# Side-chain swaps in a minibinder against a Chloroflexota NUDIX hydrolase

The starting design was a 65-residue minibinder with a long N-terminal loop and two helices, which lay against a mostly helical patch of a NUDIX hydrolase from Chloroflexota. All structures and binding outcomes here were computed, and none was measured.

Target, possibly one domain of the full protein: MQIQNRKSKIVNRKSNCPYAVRAVLVDGKHILFIHHNCHDPGLFDKWTFPGGRLDPDEIDPLTALHREMREELSVEIEVLSELGVFYSRSGLDYTIFVARPLGPLGPLKSDEIREVAWLTPAEVYEWHLREKLQFGFEMNVVLAYLKQMKQ

Starting binder: RRRRSSSSRFRFDADDFDEDFRKTIIDALKEYLKEQGTDDDVDSMSWEDLHKLFLQYLRELWDDD

Backbone model:
């Protein structure tokens, strides 16, 4: 994972750097979170949404999202909506979609995923308060999803 | 507390979470309480009371069956 510098954030945004995609993957009242094998001491033992960076030749974020769900979770998805772009502290752009699985999750096929958890929004909030979440913005993503559902 | 960018996209920096998140909680709770017909003053609530009410909101939002 590339270490981001605050002073370089504008260059990264304007340099056409790869966009990452992530899914708020929903099943009934639950949202899927994954536990990445992250070696960064500040991110060790943290949870977030499934997804990842676009491959170099990918020009469609939806193509990347479907590929990441197959690679990480062995699952086909239906994309329901787009929540928009969220920024990490280092300025990385994450385009986040709402999706649902079209069947049960298969084996975790990425060496980078230790386990998954299905959390209700209340549980996401509790995990945020306990500092278990990787980016810190995950509960805001969940709130955007809930707001979209009410519209 | 860092101010949110004026861009058309939602942006949230982790360092500014508590103040922006408090406002987001309050806005959601005002809408929730209006729908329930109550007039609790969420702007004056302690964080402890806000947390409890927000957890109640989140559980009720998903427990409608």
């Amino acid at each position: 994972m590339q270490i981001q510098n605050r002073k370089s954030k504008i260059v990264n945004r304007k340099s056409n750097c790869p966009y990452a995609v992530r899914a708020v993957l929903v099943d009934g009242k639950h949202i899927l979170f994954i536990h990445h094998n992250c070696h960064d001491p500040g991110l060790f033992d943290k949870w977030t949404f499934p997804g990842g960076r676009l491959d170099p030749d990918e020009i469609d974020p939806l193509t990347a999202l479907h590929r990441e769900m197959r690679e990480e979770l062995s699952v086909e998805i239906e994309v329901l909506s787009e929540l928009g772009v969220f920024y990490s502290r280092s300025g990385l752009d994450y385009t986040i979609f709402v999706a649902r699985p079209l069947g049960p999750l298969g084996p975790l096929k990425s060496d980078e995923i230790r386990e998954v958890a299905w959390l209700t929004p209340a549980e996401v909030y509790e995990w945020h308060l306990r500092e278990k979440l990787q980016f810190g913005f995950e509960m805001n993503v969940v709130l955007a999803y809930l707001k979209q559902m009410k519209q | 507390r860092r101010r949110r960018s004026s861009s058309s996209r939602f942006r949230f920096d982790a360092d500014d979470f508590d103040e922006d998140f408090r406002k987001t909680i309050i806005d959601a709770l005002k809408e929730y309480l209006k729908e329930q017909g109550t007039d609790d003053d969420v702007d004056s609530m302690s964080w402890e009371d806000l947390h409890k009410l927000f957890l109640q909101y989140l559980r009720e939002l998903w427990d409608d069956d």

Binder helix 1 set F17, F21, T24 and I25 against a surface that included target Y125, H128, M139 and L143. From helix 2, H51, F54, L55 and L58 gathered around target Y125, while R59 formed a salt bridge with target E126. Binder L61 and W62 reached target L146, and loop residues R11 and F12 rested on target Y87 and F137, respectively.

In each round, a script made one swap in the running best, initially this design.

## Around target Y125 and Y87

In round 1, H51D in the binder was expected to leave affinity intact, and it was not kept. The helix 2 histidine had hydrogen-bonded to target Y125 and leaned against Y125 and L129. Aspartate gave up the packing but held the hydrogen bond in a shifted pose, which suggests that a small polar partner for the tyrosine was enough.

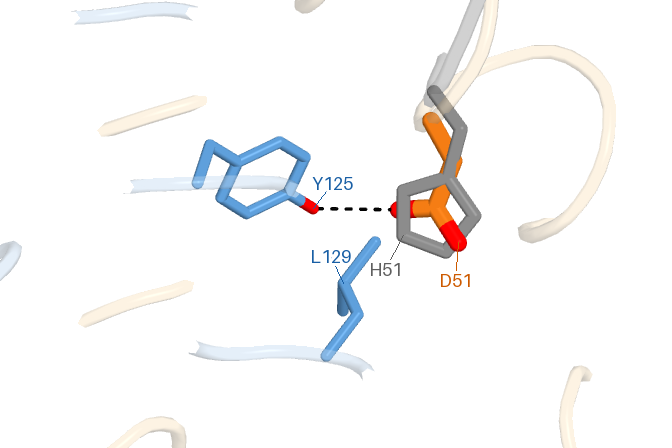
H51D beside target Y125 and L129, with the old side chain gray, the new one orange and target residues blue. Each close-up shows one of several predicted models, with close polar atoms joined by dashes; the text counts only contacts that most of the models share.

Round 2 brought R11E, probably a neutral change by prediction. The loop arginine had lain against target Y87, whereas glutamate found no lasting partner. Since both the charge reversal and the lost contact were tolerated, that interaction seemed to contribute little. R11 stayed.

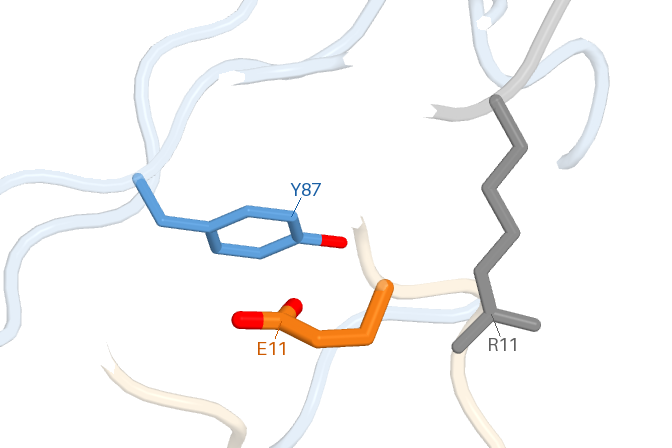
R11E near target Y87, with the old binder laid onto the new pose.

In round 3, F21V left modelled binding about unchanged and was not adopted. The helix 1 ring had spanned target Y125, M139 and L143; valine met only H128 as the binder moved. Losing so much hydrophobic contact would ordinarily cost something, and the contacts do not explain why it was tolerated.

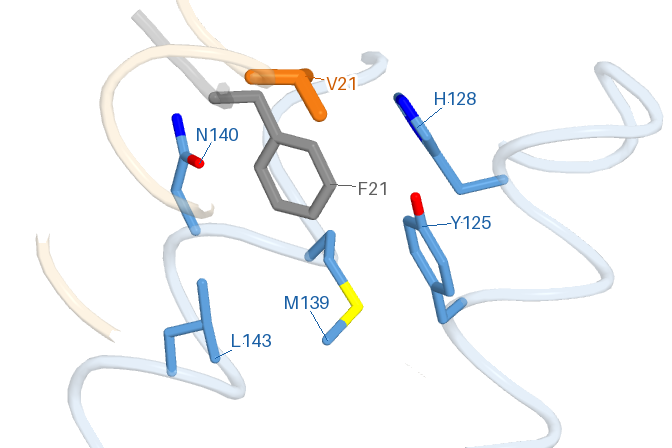
F21V among target Y125, H128, M139, N140 and L143.

## Helix 1 and the N-terminal loop

The binder with A28F, in round 4, was predicted to bind more tightly than the running best, and replaced it. Alanine had made no consistent contact from this spot on helix 1. Phenylalanine reached target L143, L146, K147 and K150, and in the adjusted pose binder F21 also met target H128. Leucines and the hydrocarbon stems of lysines make a good bed for an aromatic ring, so the gain plausibly came from covering nonpolar surface beyond a methyl group's reach.

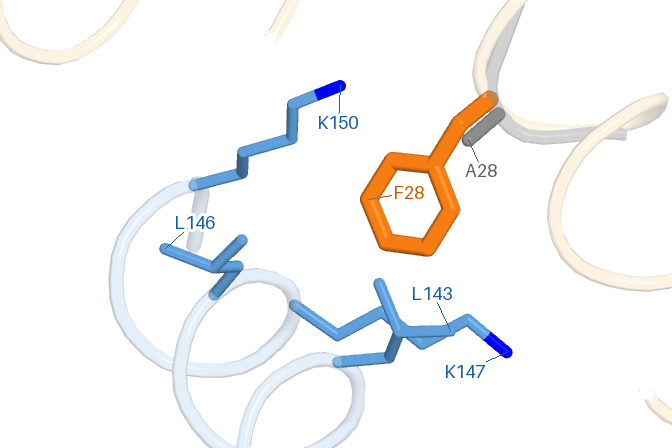
A28F with target L143, L146, K147 and K150.

Placed in the running best in round 5, R3F left computed binding where it was and was set aside. Neither side chain held on to the target from this position near the N-terminus. The pose moved, separating binder F21 from target H128 and binder W62 from target L146, at no evident cost.

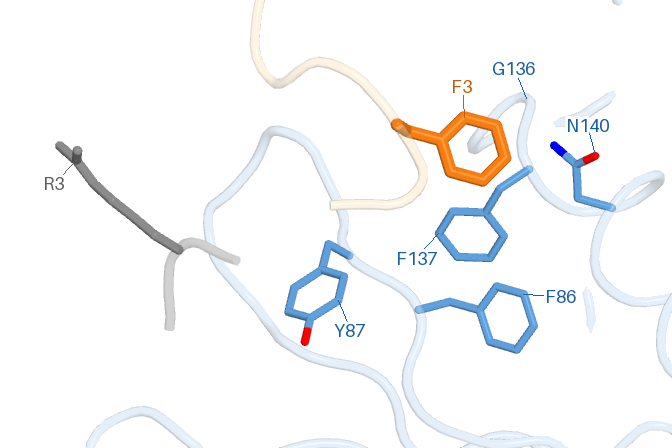
R3F with target F86, Y87, G136, F137 and N140, the old binder overlaid on the new pose.

In round 6, D13Y was expected to preserve affinity. The loop aspartate had no regular target partner, and tyrosine acquired none despite a change in pose. An aromatic ring presumably had little to offer with no surface nearby to cover, and D13 remained.

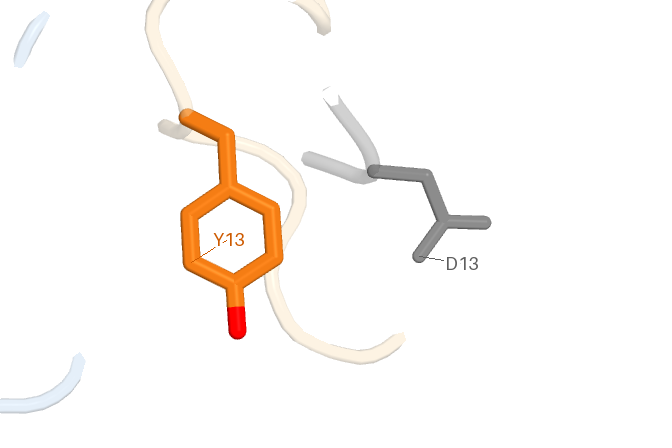
D13Y with the old binder overlaid on the new pose and no target residue close enough to draw.

## The target-facing sides of both helices

Round 7 tried F54Y, which the prediction marked as a far worse binder. The helix 2 phenylalanine had nestled against target Y125 and L143, but with tyrosine the binder could not be placed reliably. The only chemical difference was a hydroxyl, which may have been crowded or buried without a hydrogen-bond partner. F54 was retained.

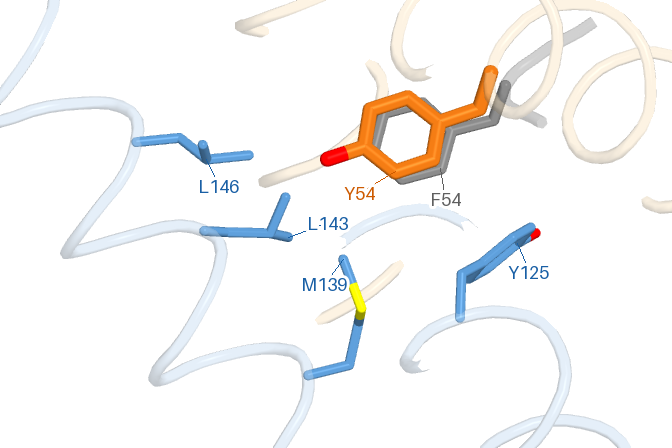
F54Y among target Y125, M139, L143 and L146.

In round 8, F17N strengthened predicted binding and was carried forward with A28F. The helix 1 phenylalanine had touched target H128, G136, F137 and N140, while asparagine made no persistent contact. The contacts therefore do not account for the gain. A small polar residue may have suited this part of the binder's own fold better, though that is conjecture.

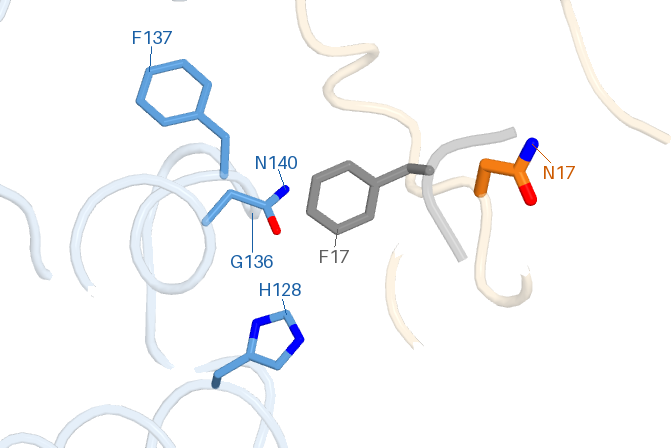
F17N near target H128, G136, F137 and N140.

The binder with L58F, in round 9, was predicted to bind far less tightly than the running best and was dropped. Leucine had fitted against target P121, A122 and Y125 from helix 2; phenylalanine left no trustworthy arrangement of the complex. Proline and alanine offer a surface close to the backbone with little give, so the larger, rigid ring probably lacked room.

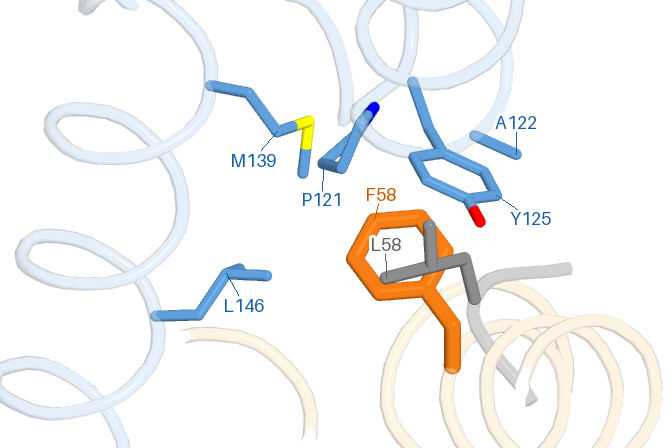
L58F with target P121, A122, Y125, M139 and L146.

Introduced in round 10, L55I left modelled binding about where it had been. Leucine on helix 2 had covered target A122, Y125 and E126. Isoleucine, equal in size but branched nearer the backbone, lost A122 and held the others in a shifted pose. That was apparently sufficient, but without a gain L55 stayed.

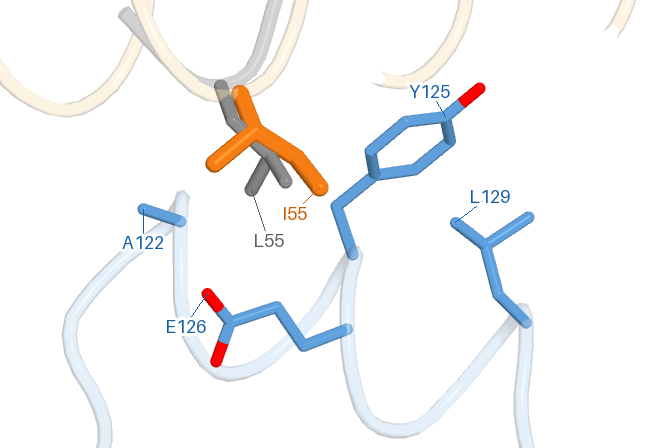
L55I beside target A122, Y125, E126 and L129.

In round 11, F28L was expected to lower affinity and was rejected. In the running best, the ring lay across target L143, L146 and K147. Leucine touched K147 and K150 but neither target leucine, and as the pose changed, binder F21 lost target H128 and binder I25 lost target Y125. Hydrophobicity alone seemed insufficient here: the ring's reach and breadth probably helped seat helix 1.

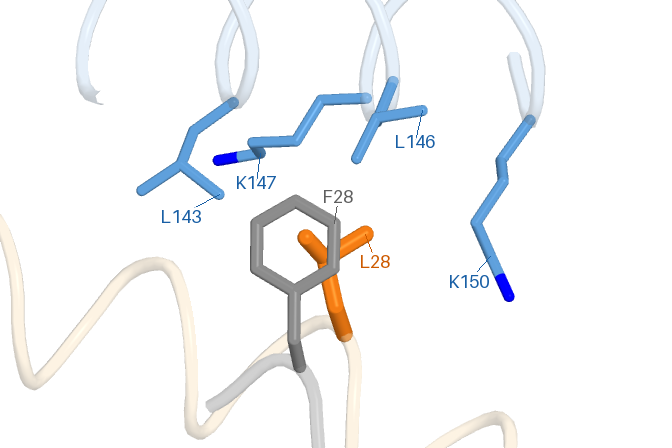
F28L with target L143, L146, K147 and K150.

Round 12 gave R59M, probably a worse binder according to the prediction. Arginine on helix 2 had formed the salt bridge to target E126, whereas methionine only grazed A122. Binder F21 and I25 again came away from target H128 and Y125, although binder F12 picked up H128. Methionine is long and flexible but uncharged, which pointed to the missing ion pair as the cause. R59 was kept.

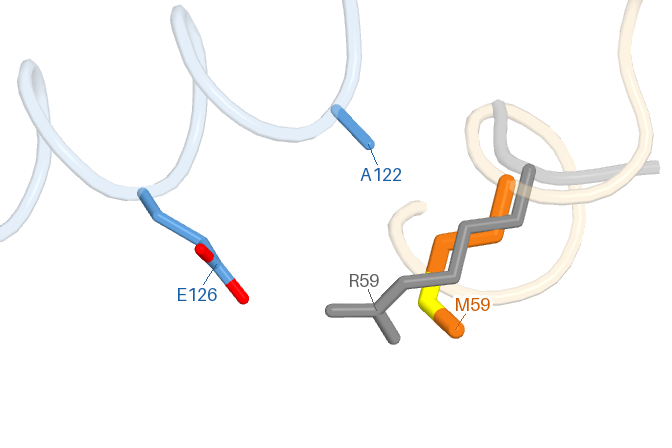
R59M beside target A122 and E126.

## The helical interface and its margins

In round 13, Y32W strengthened computed binding and joined A28F and F17N in the running best. Neither aromatic residue made sustained target contact from this helix 1 position. The pose shifted, however, and the binder's C-terminal end gained interactions: a backbone hydrogen bond between L61 and target K29, contact between W62 and target K150, and a hydrogen bond from D64 to target H30. The larger ring may have acted indirectly, by changing how the binder's helices sat together.

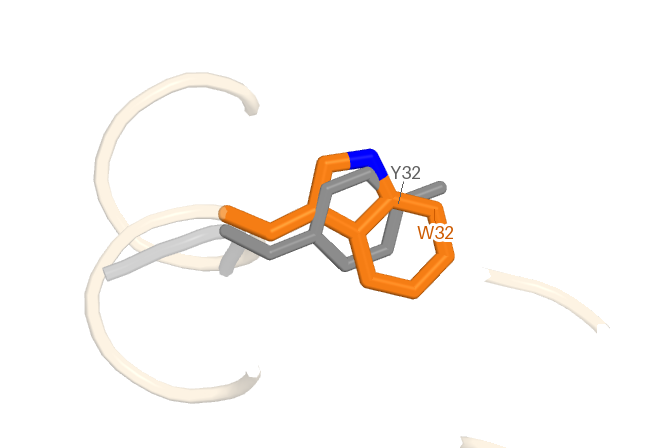
Y32W, with no target residue near enough to be shown.

Round 14 put F28L into this new background, and the binder was predicted to hold the target far less tightly than the running best. Phenylalanine had spanned target L143, L146, K147 and K150; leucine kept only K147. The C-terminal end also rearranged, with binder W62 leaving target K150, binder D63 leaving target T120, and the backbone hydrogen bond to target K29 passing from binder L61 to W62. Both F28L variants lost the ring's contact with the target leucines, a likely common cause. F28 stayed.

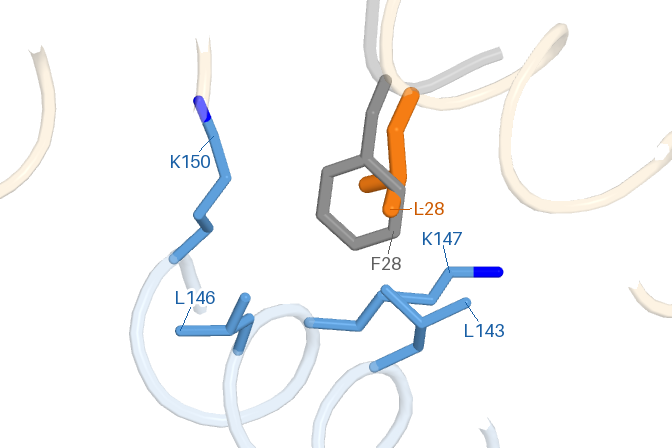
F28L in the W32 background, with target L143, L146, K147 and K150.

Placed in the running best in round 15, L55V shifted predicted binding unfavorably and was discarded. Leucine had reached target A122, Y125 and E126, but valine met Y125 alone. Isoleucine had kept E126 and been tolerated, albeit in an earlier background. Since isoleucine and valine branch at the same carbon, the shorter reach was a likelier problem than the branching.

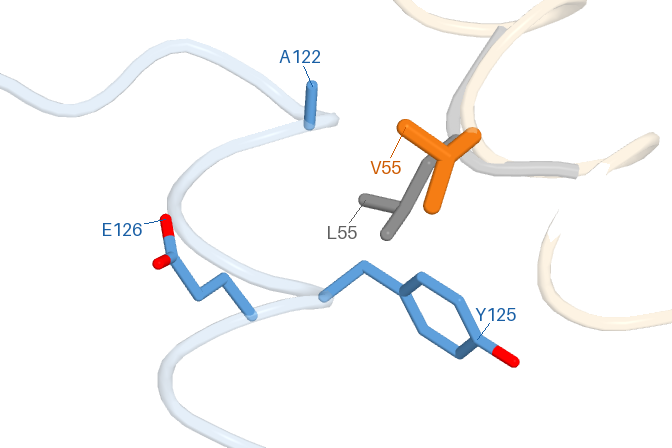
L55V beside target A122, Y125 and E126.

In round 16, R9L was expected to leave affinity much the same and was not taken up. The loop arginine had sat near target R130, another positive charge. Leucine removed that pairing and formed no stable contact of its own. Any repulsion was perhaps mild, since water screens exposed charges and a loop can move aside.

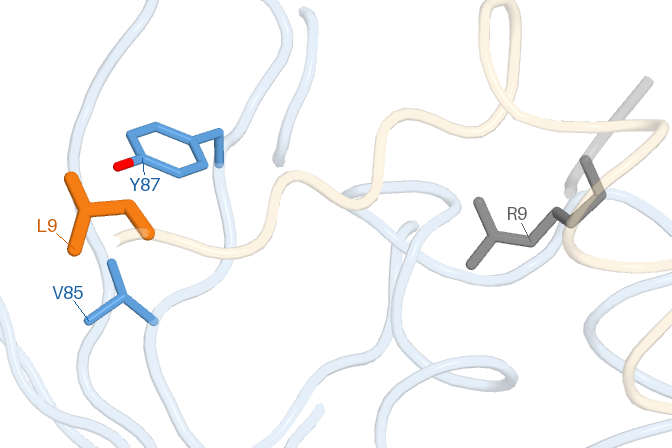
R9L with target V85 and Y87, the old binder superimposed on the new pose.

Round 17 tested Y57H, predicted to be a far worse binder. The helix 2 tyrosine had only brushed target K150, and histidine had no regular partner. Elsewhere, binder F54 gained target M139, but binder F21 lost target L143, binder F28 lost target K150, and binder L61 lost its backbone hydrogen bond to target K29. The faint direct contact hardly explains so large a drop; tyrosine may instead have braced the binder's fold in a way the smaller, more polar histidine could not. Y57 remained.

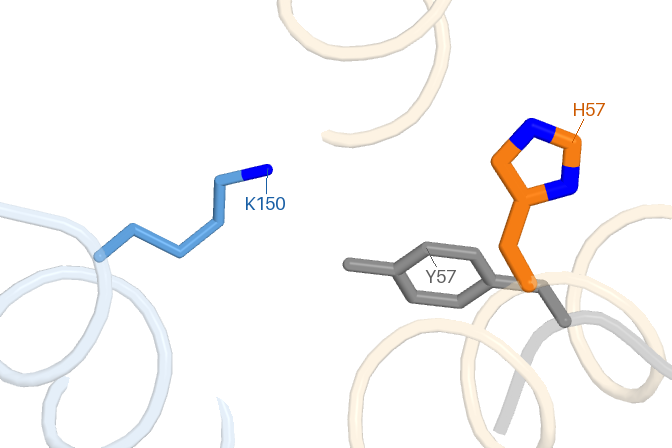
Y57H near target K150.

In round 18, R3F was tried on the updated running best and again left modelled binding unchanged. The pose moved, but neither arginine nor phenylalanine settled on the target. The agreement across two backgrounds suggested that this loop position mattered little, and R3 stayed.

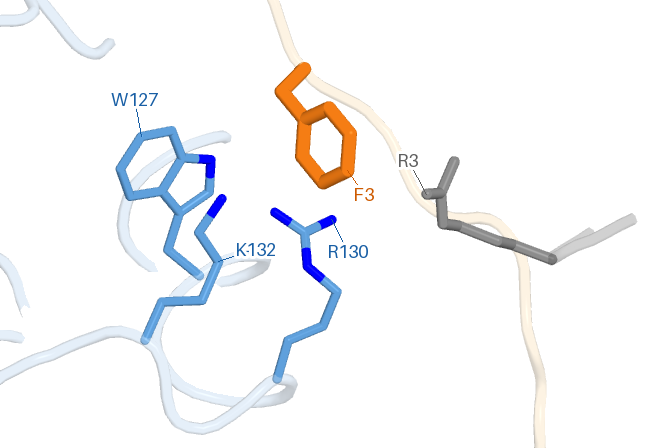
R3F with target W127, R130 and K132, the old binder laid over the new pose.

Round 19 revisited R59M, and that binder was predicted to bind far more weakly than the running best. Once more the salt bridge to target E126 gave way to a glancing contact with A122. Binder H51 also lost target L129, binder W62 ceded target L146 to binder L61, and L61 lost its backbone hydrogen bond to target K29. The surrounding losses differed from those in round 12, leaving the broken salt bridge as the likeliest shared explanation. The swap was rejected.

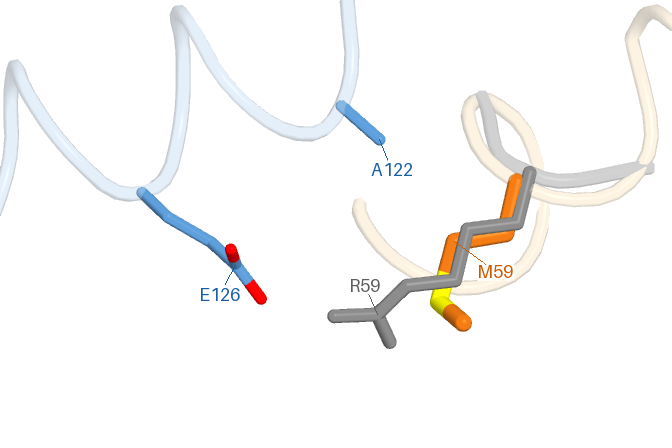
R59M in the W32 background, beside target A122 and E126.

## The whole interface

The overall best design was F17N+A28F+Y32W, predicted to bind far better than the start, with a confidently modelled interface.

Final binder: RRRRSSSSRFRFDADDNDEDFRKTIIDFLKEWLKEQGTDDDVDSMSWEDLHKLFLQYLRELWDDD

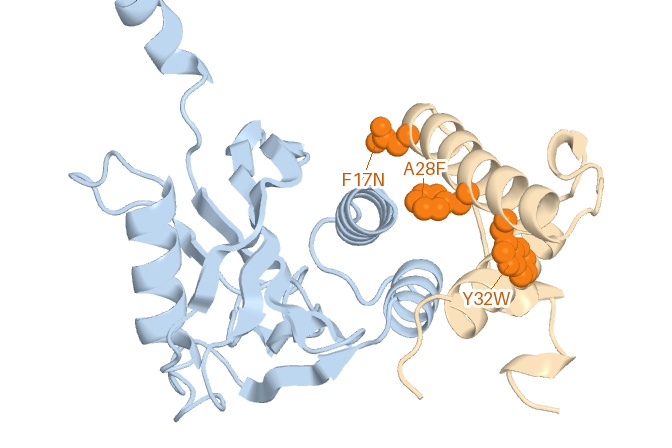
The final complex, with the target pale blue, the binder pale orange and the side chains of F17N+A28F+Y32W as orange spheres.

The predictions favored a closely fitted hydrophobic face over target P121, A122, Y125 and L143. On the binder, that meant phenylalanine at 54, leucine at 58 and a side chain of leucine's size at 55. They also favored a broad ring at binder position 28, covering target L143, L146, K147 and K150, and arginine at 59 to pair with target E126. At the margins, the final model showed a salt bridge from binder E31 to target K150 and hydrogen bonds to target K29 and H30, none of them probed directly.

Some preferred binder residues made little or no target contact: tryptophan at 32 and tyrosine at 57, possibly as structural supports, and asparagine over phenylalanine at 17. Binder positions 21 and 51 touched the target yet each tolerated a smaller residue, and the swaps at loop positions 3, 9, 11 and 13 made little predicted difference.

The binder changes to avoid, on these predictions, were an added hydroxyl at 54, a bulky ring at 58, shrinking to leucine at 28 or valine at 55, histidine at 57, and loss of the positive charge at 59.